The target is an anti-anti-sigma factor from Paenibacillus.

Target sequence: MHLQVETVFEESEYTIMLKGLVDYSTIDQFSFHPPEQTSQITLDLSEVEFIDSTGIGTILSVIHYAGERQIGVEFEGLNDATQELFETLGVFKIMEALLRERC

Starting nanobody, numbered sequentially along the chain: QVQLQESGGGLVQAGGSLRLSCAVSGITFSRALMYWYRQAPGKQRELVAIIPPDHPPYYADSAKGRFTISRDNTKNTVYLQMDNLKPEDTAVYYCNAASGTDKYWGQGTQVTVSS

Computed backbone of the complex, before any changes:
């Protein structure tokens, strides 16, 4: 089981595509390096097979990075199961706080 | 150089309490996203709690109602207050920080809960 991370940068949008497992066993392989001019980060979860609370913590670290720099964040490929997990764990509430309440 | 140093672990009877500390240097602590994780022998590392810089904490289900994460930005320290401890809470507890694009881990502190 492994995680593949692909990144694409186009017109100030930095897309992070995650494929496979985003969990305790794979998350140390995750890294991201948005260019300085990045104005939007898109997390594409369409190829994620499984995500656990450790993976959620890493997703939140990307959102925190974006919030500190006033970079927009969007998700793509958020299926019903993952959305329910995000709602149950309060991810959207934490994300809203990280993105909108900063000075 | 970034350093995360956990302390406060030890042996405690079931039903007891411990307070863990994690002292942080080398990053802008007041803006760091801070986490506690734990790893029991033979098990996966799991998230316990998260505290953002300016917002209320979040807790995993296993920690809800028993554990409290807090931070003191004047001491660059994050805490985990653990109450009503159970043998299932036996694990190495790790402090983790997200700052910029980087993640930093402490070396961990052992918590052992005897029945």
């Amino acid at each position: 089981m492994h995680l593949q991370v692909e990144t694409v940068f186009e017109e100030s949008e930095y897309t992070i595509m995650l494929k496979g497992l985003v969990d305790y066993s794979t998350i140390d392989q995750f890294s991201f390096h948005p260019p300085e001019q990045t104005s939007q980060i898109t997390l594409d979860l369409s190829e994620v097979e499984f995500i656990d609370s450790t993976g959620i913590g890493t997703i939140l670290s990307v959102i925190h990075y974006a919030g500190e720099r006033q970079i927009g964040v969007e998700f793509e490929g958020l299926n019903d199961a993952t959305q329910e997990l995000f709602e149950t764990l309060g991810v959207f509430k934490i994300m809203e706080a990280l993105l909108r309440e900063r000075c | 150089q970034v350093q995360l140093q956990e302390s406060g672990g030890g042996l405690v009877q079931a039903g007891g309490s411990l307070r863990l500390s994690c002292a942080v240097s080398g990053i802008t602590f007041s803006r760091a996203l801070m986490y506690w994780y734990r790893q029991a022998p033979g098990k996966q590392r799991e998230l316990v709690a998260i505290i953002p810089p300016d917002h209320p904490p979040y807790y995993a289900d296993s920690a809800k109602g028993r554990f409290t994460i807090s931070r003191d930005n004047t001491k660059n320290t994050v805490y985990l207050q653990m109450d009503n401890l159970k043998p299932e809470d036996t694990a190495v507890y790790y402090c983790n920080a997200a700052s910029g694009t980087d993640k930093y881990w402490g070396q961990g502190t052992q918590v052992t809960v005897s029945s």

Every structure and binding outcome here is computed, not measured.

Q: Would you expect L33E/Y58I/A98Y to help this binder engage the target?

A: No, it should greatly hinder engagement relative to the parent, the best design so far. No reliable pose emerges. The binder's Leu33 rests against target Leu60 and His64, where a charge may be unwelcome, and tyrosine may crowd the space between its Ala98 and target Ser61.

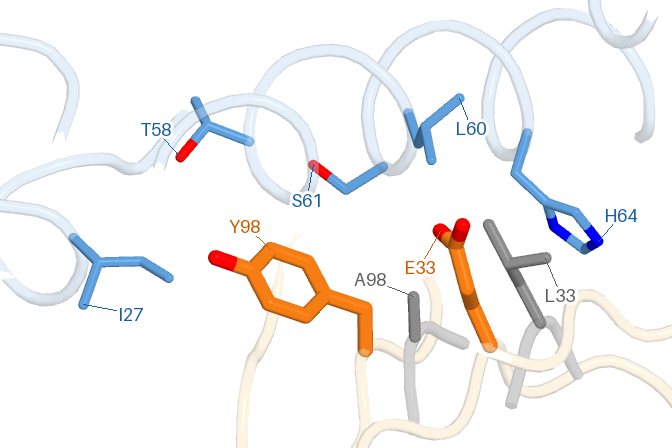
L33E and A98Y near target Leu60, Ser61 and His64, with old side chains gray, new ones orange and target residues blue. These views use one predicted model apiece and draw its polar contacts as dashes; a bond that most other predictions lack is treated as absent in the text.

Q: Gain, loss or no change from R31D/L33P/T101S/K103R?

A: A large predicted loss, with no dependable pose. In the parent's CDR1, Arg31 forms a salt bridge with target Glu68, which aspartate would tend to repel. Proline could also distort that loop.

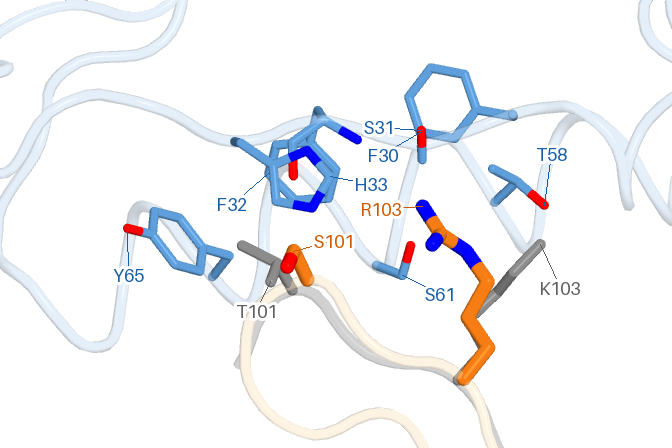
T101S and K103R, overlaid on the parent's pose, near target Phe32, Thr58 and Tyr65.

Q: Does R31I/A32T/P52T/G100Y confer improved recognition of the target?

A: No, predicted recognition worsens sharply, and the binder's placement becomes uncertain. Isoleucine cannot pair with target Glu68, and the binder's Gly100, which grazes target Tyr65 and Arg69, may have little room for a ring.

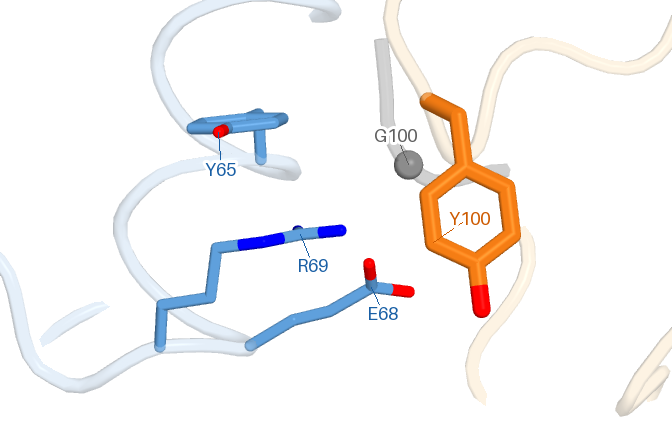
G100Y near target Tyr65, Glu68 and Arg69.

Q: Is the interaction likely to be reinforced by H55Y/Y58F/A98E?

A: No, it is likely to be badly undermined, and no clear pose is found. The parent's His55, in CDR2, hydrogen-bonds to the backbone of target Ala97. Tyrosine may not reproduce that geometry, while glutamate puts a longer, charged side chain by target Ser61.

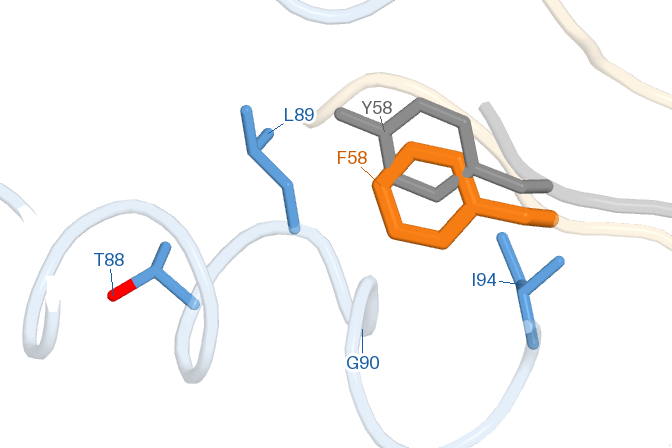
Y58F near target Leu89, Gly90 and Ile94.

Q: Could you check whether A32I/Y35F/Y58F/T101N gives the target a stronger partner than the parent?

A: It gives an equivalent one in the prediction, so the parent stays. The binder's Phe35 loses the hydrogen bond to target Gly57 but still lies against it and adds Leu60. Its Phe58 keeps target Leu89 and Ile94 and adds Gly90 and Lys93. Its Asn101 leaves target Tyr65 and hydrogen-bonds to the backbone of Phe32. Neither tyrosine hydroxyl seems essential, though gains may be masking losses.

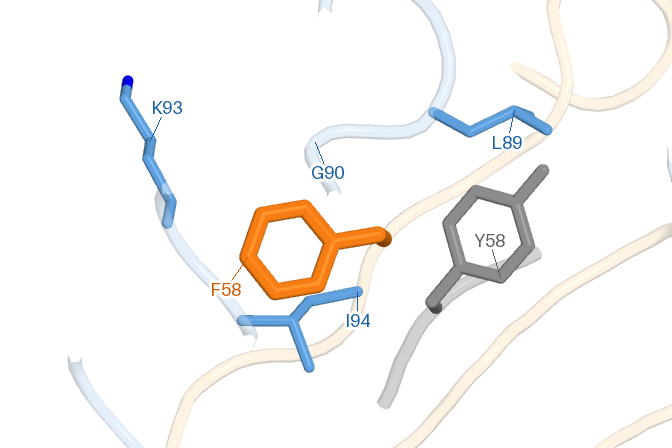
Y58F near target Leu89, Gly90, Lys93 and Ile94.

Q: Does the R31T/H55E/T101S variant represent an improvement in binding?

A: No, a predicted regression. The binder's Thr31 keeps the backbone hydrogen bond to target His64 but loses the Glu68 salt bridge. Its Glu55 trades the hydrogen bond to target Ala97 for a salt bridge with Arg100, and its Ser101 still meets target Phe32 and Tyr65. A new ion pair evidently need not bring a net gain.

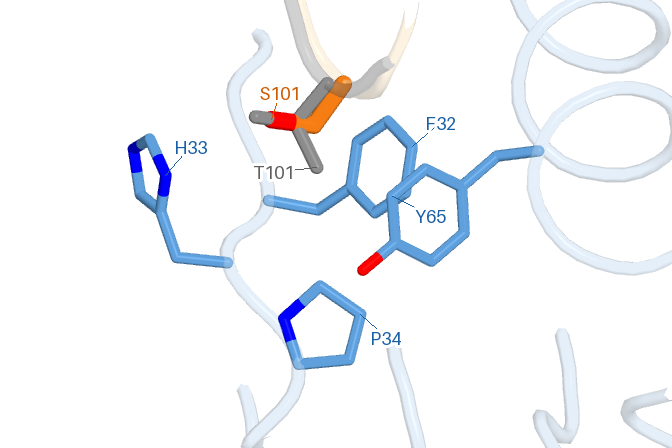
T101S near target Phe32 and Tyr65.

Q: Would you expect L33V/A98F/G100N/T101Y to help the binder engage?

A: No, it should hinder engagement severely, and no trustworthy pose remains. Three edits enlarge CDR3 side chains facing target Ser61, Tyr65 and Phe32, so crowding is plausible.

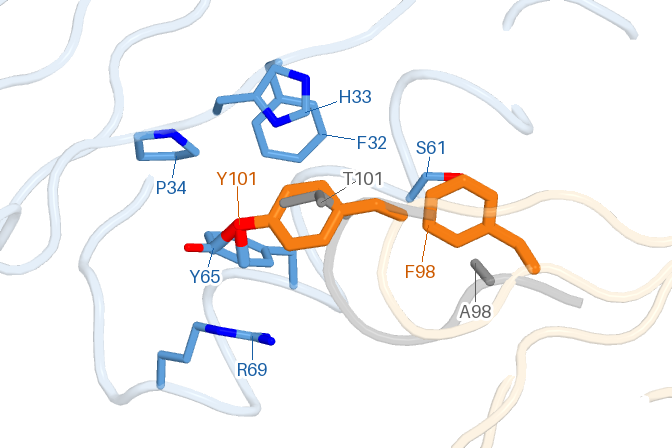
T101Y and A98F near target Phe32, Ser61 and Tyr65.

Q: Gain, loss or no change from L33F/I50M/Y58F/T101I?

A: A heavy predicted loss, leaving the pose unresolved. The parent's Leu33 and Ile50 both border target Leu60, and their replacements may compete for space. Staying hydrophobic does not guarantee a fit.

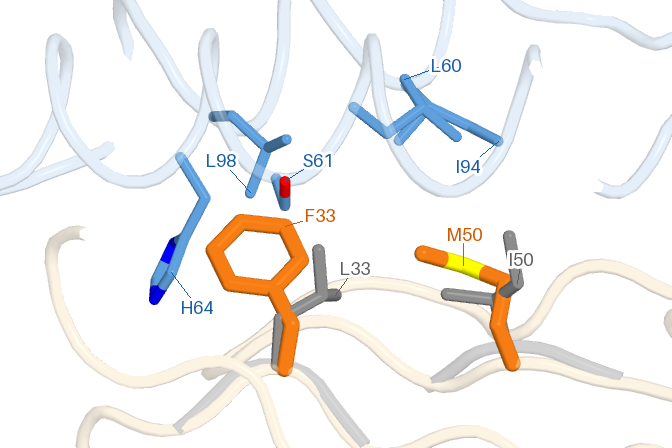
L33F and I50M, overlaid on the parent's pose, near target Leu60 and His64.

Q: Does A32V/L33V/T101N/K103W improve recognition?

A: No, computed recognition is far worse, without a settled pose. Valine shortens the binder's reach toward target Leu60, and tryptophan adds bulk where its Lys103 only brushes target Thr58. The contacts cannot say which matters.

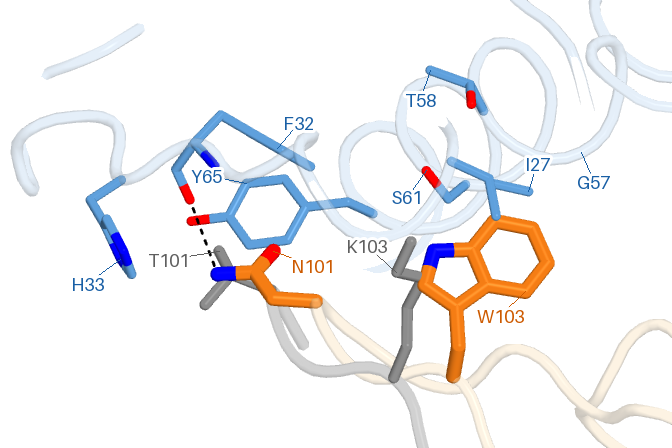
T101N and K103W near target Phe32, Thr58 and Tyr65.

Q: Is the interaction likely to be reinforced by R31S/L33V/G100N?

A: No, it is likely to be much weakened, with no convincing pose. CDR1 gives up its charge opposite target Glu68 and some bulk by Leu60, while CDR3 loses a glycine whose flexibility may matter.

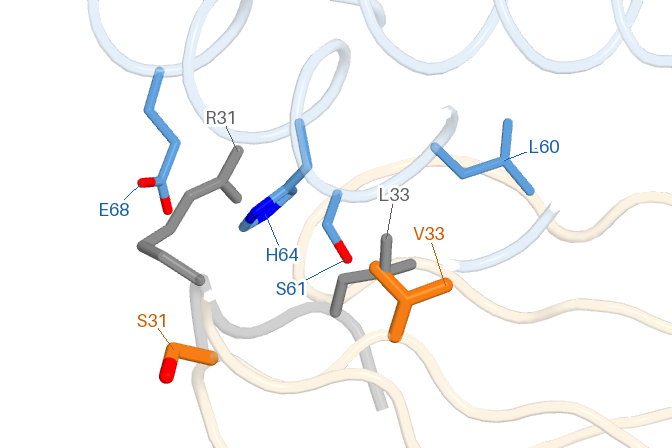
L33V and R31S near target Leu60, His64 and Glu68.

Q: Could you check whether I50L/H55D/T101I gives the target a stronger partner?

A: Yes, a stronger predicted partner, and it becomes the parent. The binder's Leu50 rests on target Ile94, where isoleucine only skimmed Leu60. Its Asp55 stays against target Ala97 and exchanges the hydrogen bond for a salt bridge with Arg100. Its Ile101 keeps target Phe32 and Tyr65 and adds His33, a ring-lined patch that should suit a nonpolar side chain. The binder's Pro52 also gains target Leu98, while its Gln44 leaves target Tyr24. No single edit can take the credit.

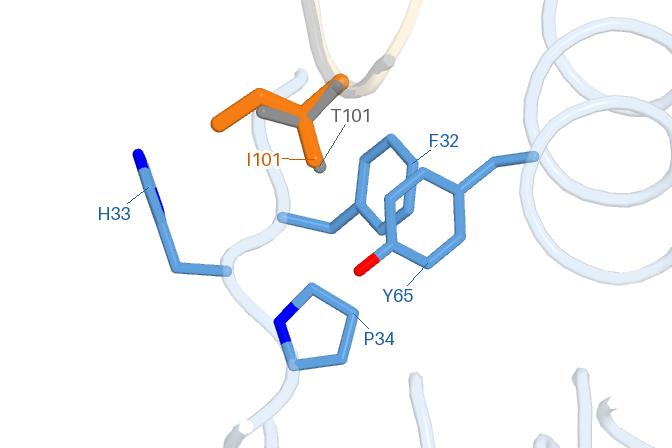
T101I near target Phe32, His33 and Tyr65.

Q: Does Y35N/P52S/G100F represent an improvement in binding?

A: No, a major predicted regression, with no reliable placement. The parent's Tyr35 hydrogen-bonds to the backbone at target Gly57 and Ser61, probably beyond asparagine's reach. Serine also replaces a nonpolar ring beside target Leu98.

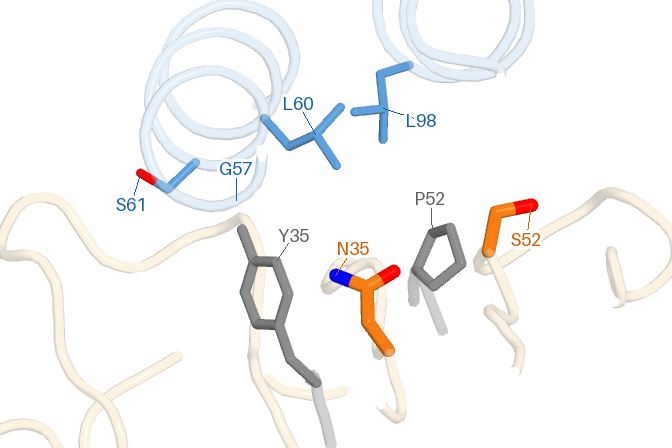
Y35N and P52S near target Gly57, Ser61 and Leu98.

Q: Would you expect R31H/L33M/Y35H/D55Y to help the binder engage?

A: No, it should be a serious hindrance, and the pose is indeterminate. The edits remove the charges paired with target Glu68 and Arg100, and histidine is shorter than the tyrosine reaching target Gly57.

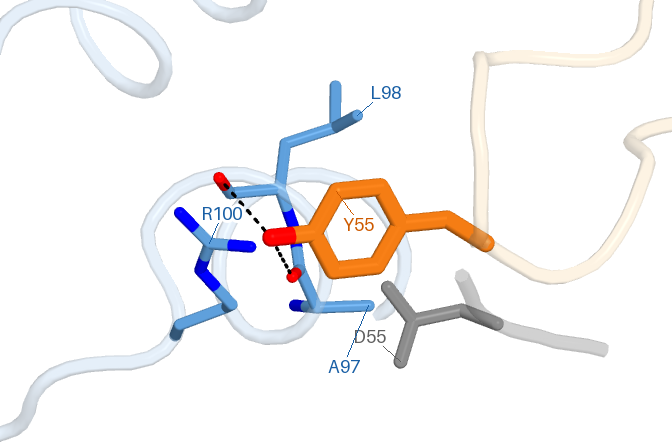
D55Y near target Ala97, Leu98 and Arg100.

Q: Gain, loss or no change from L33V/D55R/Y58K/G100N?

A: A steep predicted loss, with no credible pose. The binder's Arg55 would face target Arg100, like charge against like, and its Lys58 would bring a charge to hydrophobic target Leu89 and Ile94.

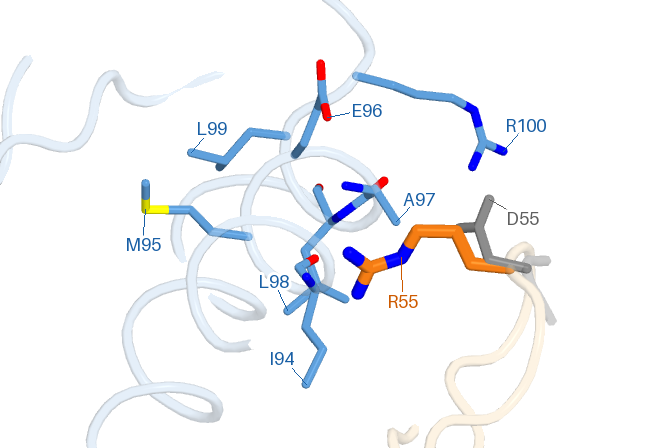
D55R, overlaid on the parent's pose, near target Ala97 and Arg100.

Q: Does R31K/P53F/Y58V improve recognition?

A: No, modelled recognition falls sharply, and no pose is well supported. Lysine preserves the charge, but phenylalanine may be too large where the binder's Pro53 meets target His64, and valine may fall short of target Leu89 and Ile94.

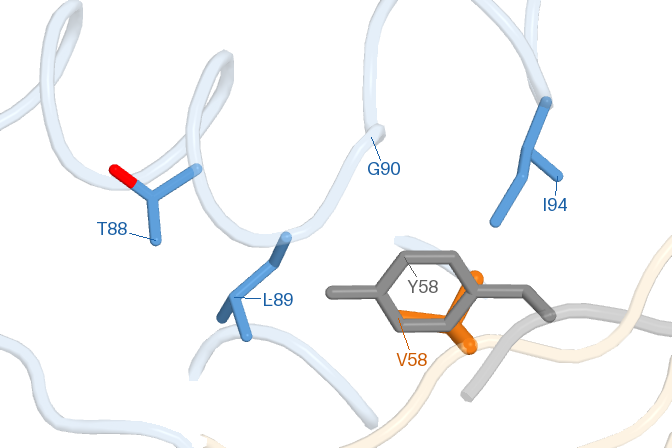
Y58V near target Leu89 and Ile94.

Q: Is the interaction likely to be reinforced by A32Q/D54W/P56L/Y58L?

A: Yes, likely reinforced, and this variant becomes the parent. The binder's Asp54 hardly reached target Arg100, whereas Trp54 lies against target Ala97, Leu98 and Arg102. Its Leu56 meets target Lys93 and Ile94, where proline had no lasting contact. Its Leu58 keeps target Leu89 and Ile94 without tyrosine's hydrogen bond, and its Gln32 remains peripheral. The pose shifts too, bringing framework Tyr37 and Arg45 onto target Ile27 and away from Thr54 and Tyr24, respectively. Broader hydrophobic coverage by CDR2 plausibly explains the gain.

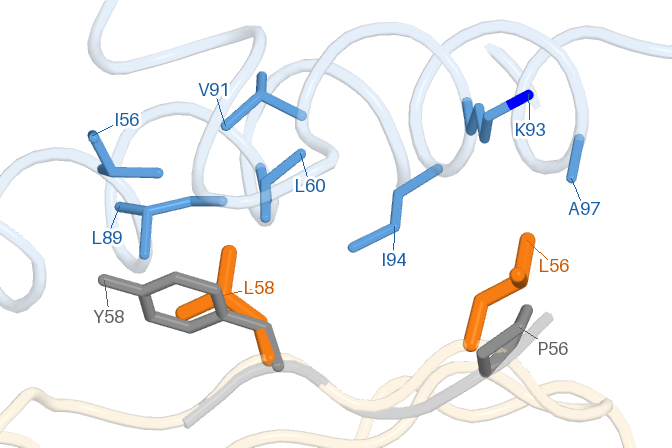
Y58L and P56L, with the old binder overlaid on the new pose, near target Leu89, Lys93 and Ile94.

Q: Could you check whether R31T/L33V/W54D gives the target a stronger partner?

A: It gives a roughly equal predicted partner, so the parent stays. The binder's Thr31 loses target Glu68, and its Val33 keeps target His64 while swapping Leu60 for Leu98. Its Asp54 gives up target Leu98 and Arg102 but forms a salt bridge with Arg100. Its Ala98 gains a backbone hydrogen bond to target His64. These exchanges may cancel, and none of the three replaced side chains appears indispensable here.

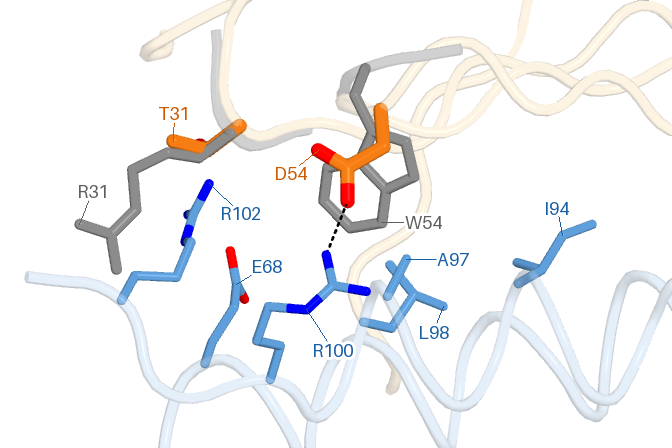
W54D and R31T near target Glu68, Ala97, Leu98 and Arg100.

Q: Does Q32G/L33V/I101L represent an improvement in binding?

A: No, a large predicted regression, with no firm pose. L33V was just tolerated in other company, so glycine may be loosening CDR1, or leucine may fit target His33 less well than the parent's Ile101. The contacts leave this open.

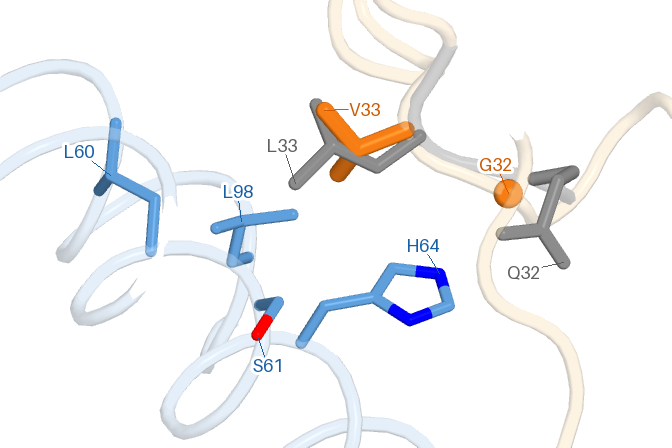
L33V and Q32G, overlaid on the parent's pose, near target Leu60 and His64.

Q: Would you expect Y35L/A98L/I101L to help the binder engage?

A: No, it should hinder engagement greatly, and the placement is unresolved. Leucine cannot make the hydrogen bonds from the binder's Tyr35 to target Gly57 and Ser61, and may overfill the space its Ala98 occupies near target Ser61 and His64.

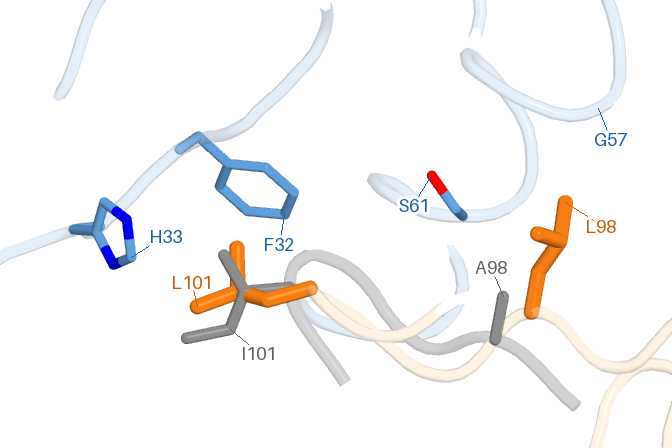
I101L and A98L near target Phe32, His33 and Ser61.

The best design carries I50L/H55D/T101I and A32Q/D54W/P56L/Y58L. It is predicted to bind far better than the start, with a confidently modelled interface.

Final sequence: QVQLQESGGGLVQAGGSLRLSCAVSGITFSRQLMYWYRQAPGKQRELVALIPPWDLPLYADSAKGRFTISRDNTKNTVYLQMDNLKPEDTAVYYCNAASGIDKYWGQGTQVTVSS

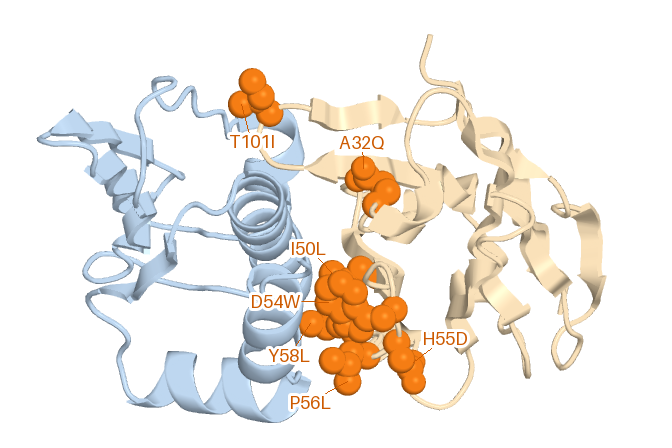
The final complex, with the target pale blue, the binder pale orange and changed side chains as orange spheres.

The predictions favor a broadly hydrophobic CDR2. The binder's Leu50, Pro52, Trp54, Leu56 and Leu58 cover target Leu60, Leu89, Ile94, Ala97 and Leu98, while its framework Tyr37, Arg45 and Trp105 gather around target Ile27. An acidic side chain at binder position 54 or 55 can pair with target Arg100, though that alone does not ensure a gain.

Along the target helix bearing Gly57 to Glu68, they favor a medium aliphatic residue at binder position 33, a six-membered aromatic ring at 35 and arginine at 31, with threonine there tolerated in one combination. In CDR3 they favor small residues at 98 and 100, hydrogen bonds from Ser99 and Gly100 to that helix, and Ile101 against target His33.

They disfavor added bulk at binder positions 98 and 100, tyrosine or arginine at 55, and charge at 33 or 58. Because every trial combines edits, these preferences remain inferences.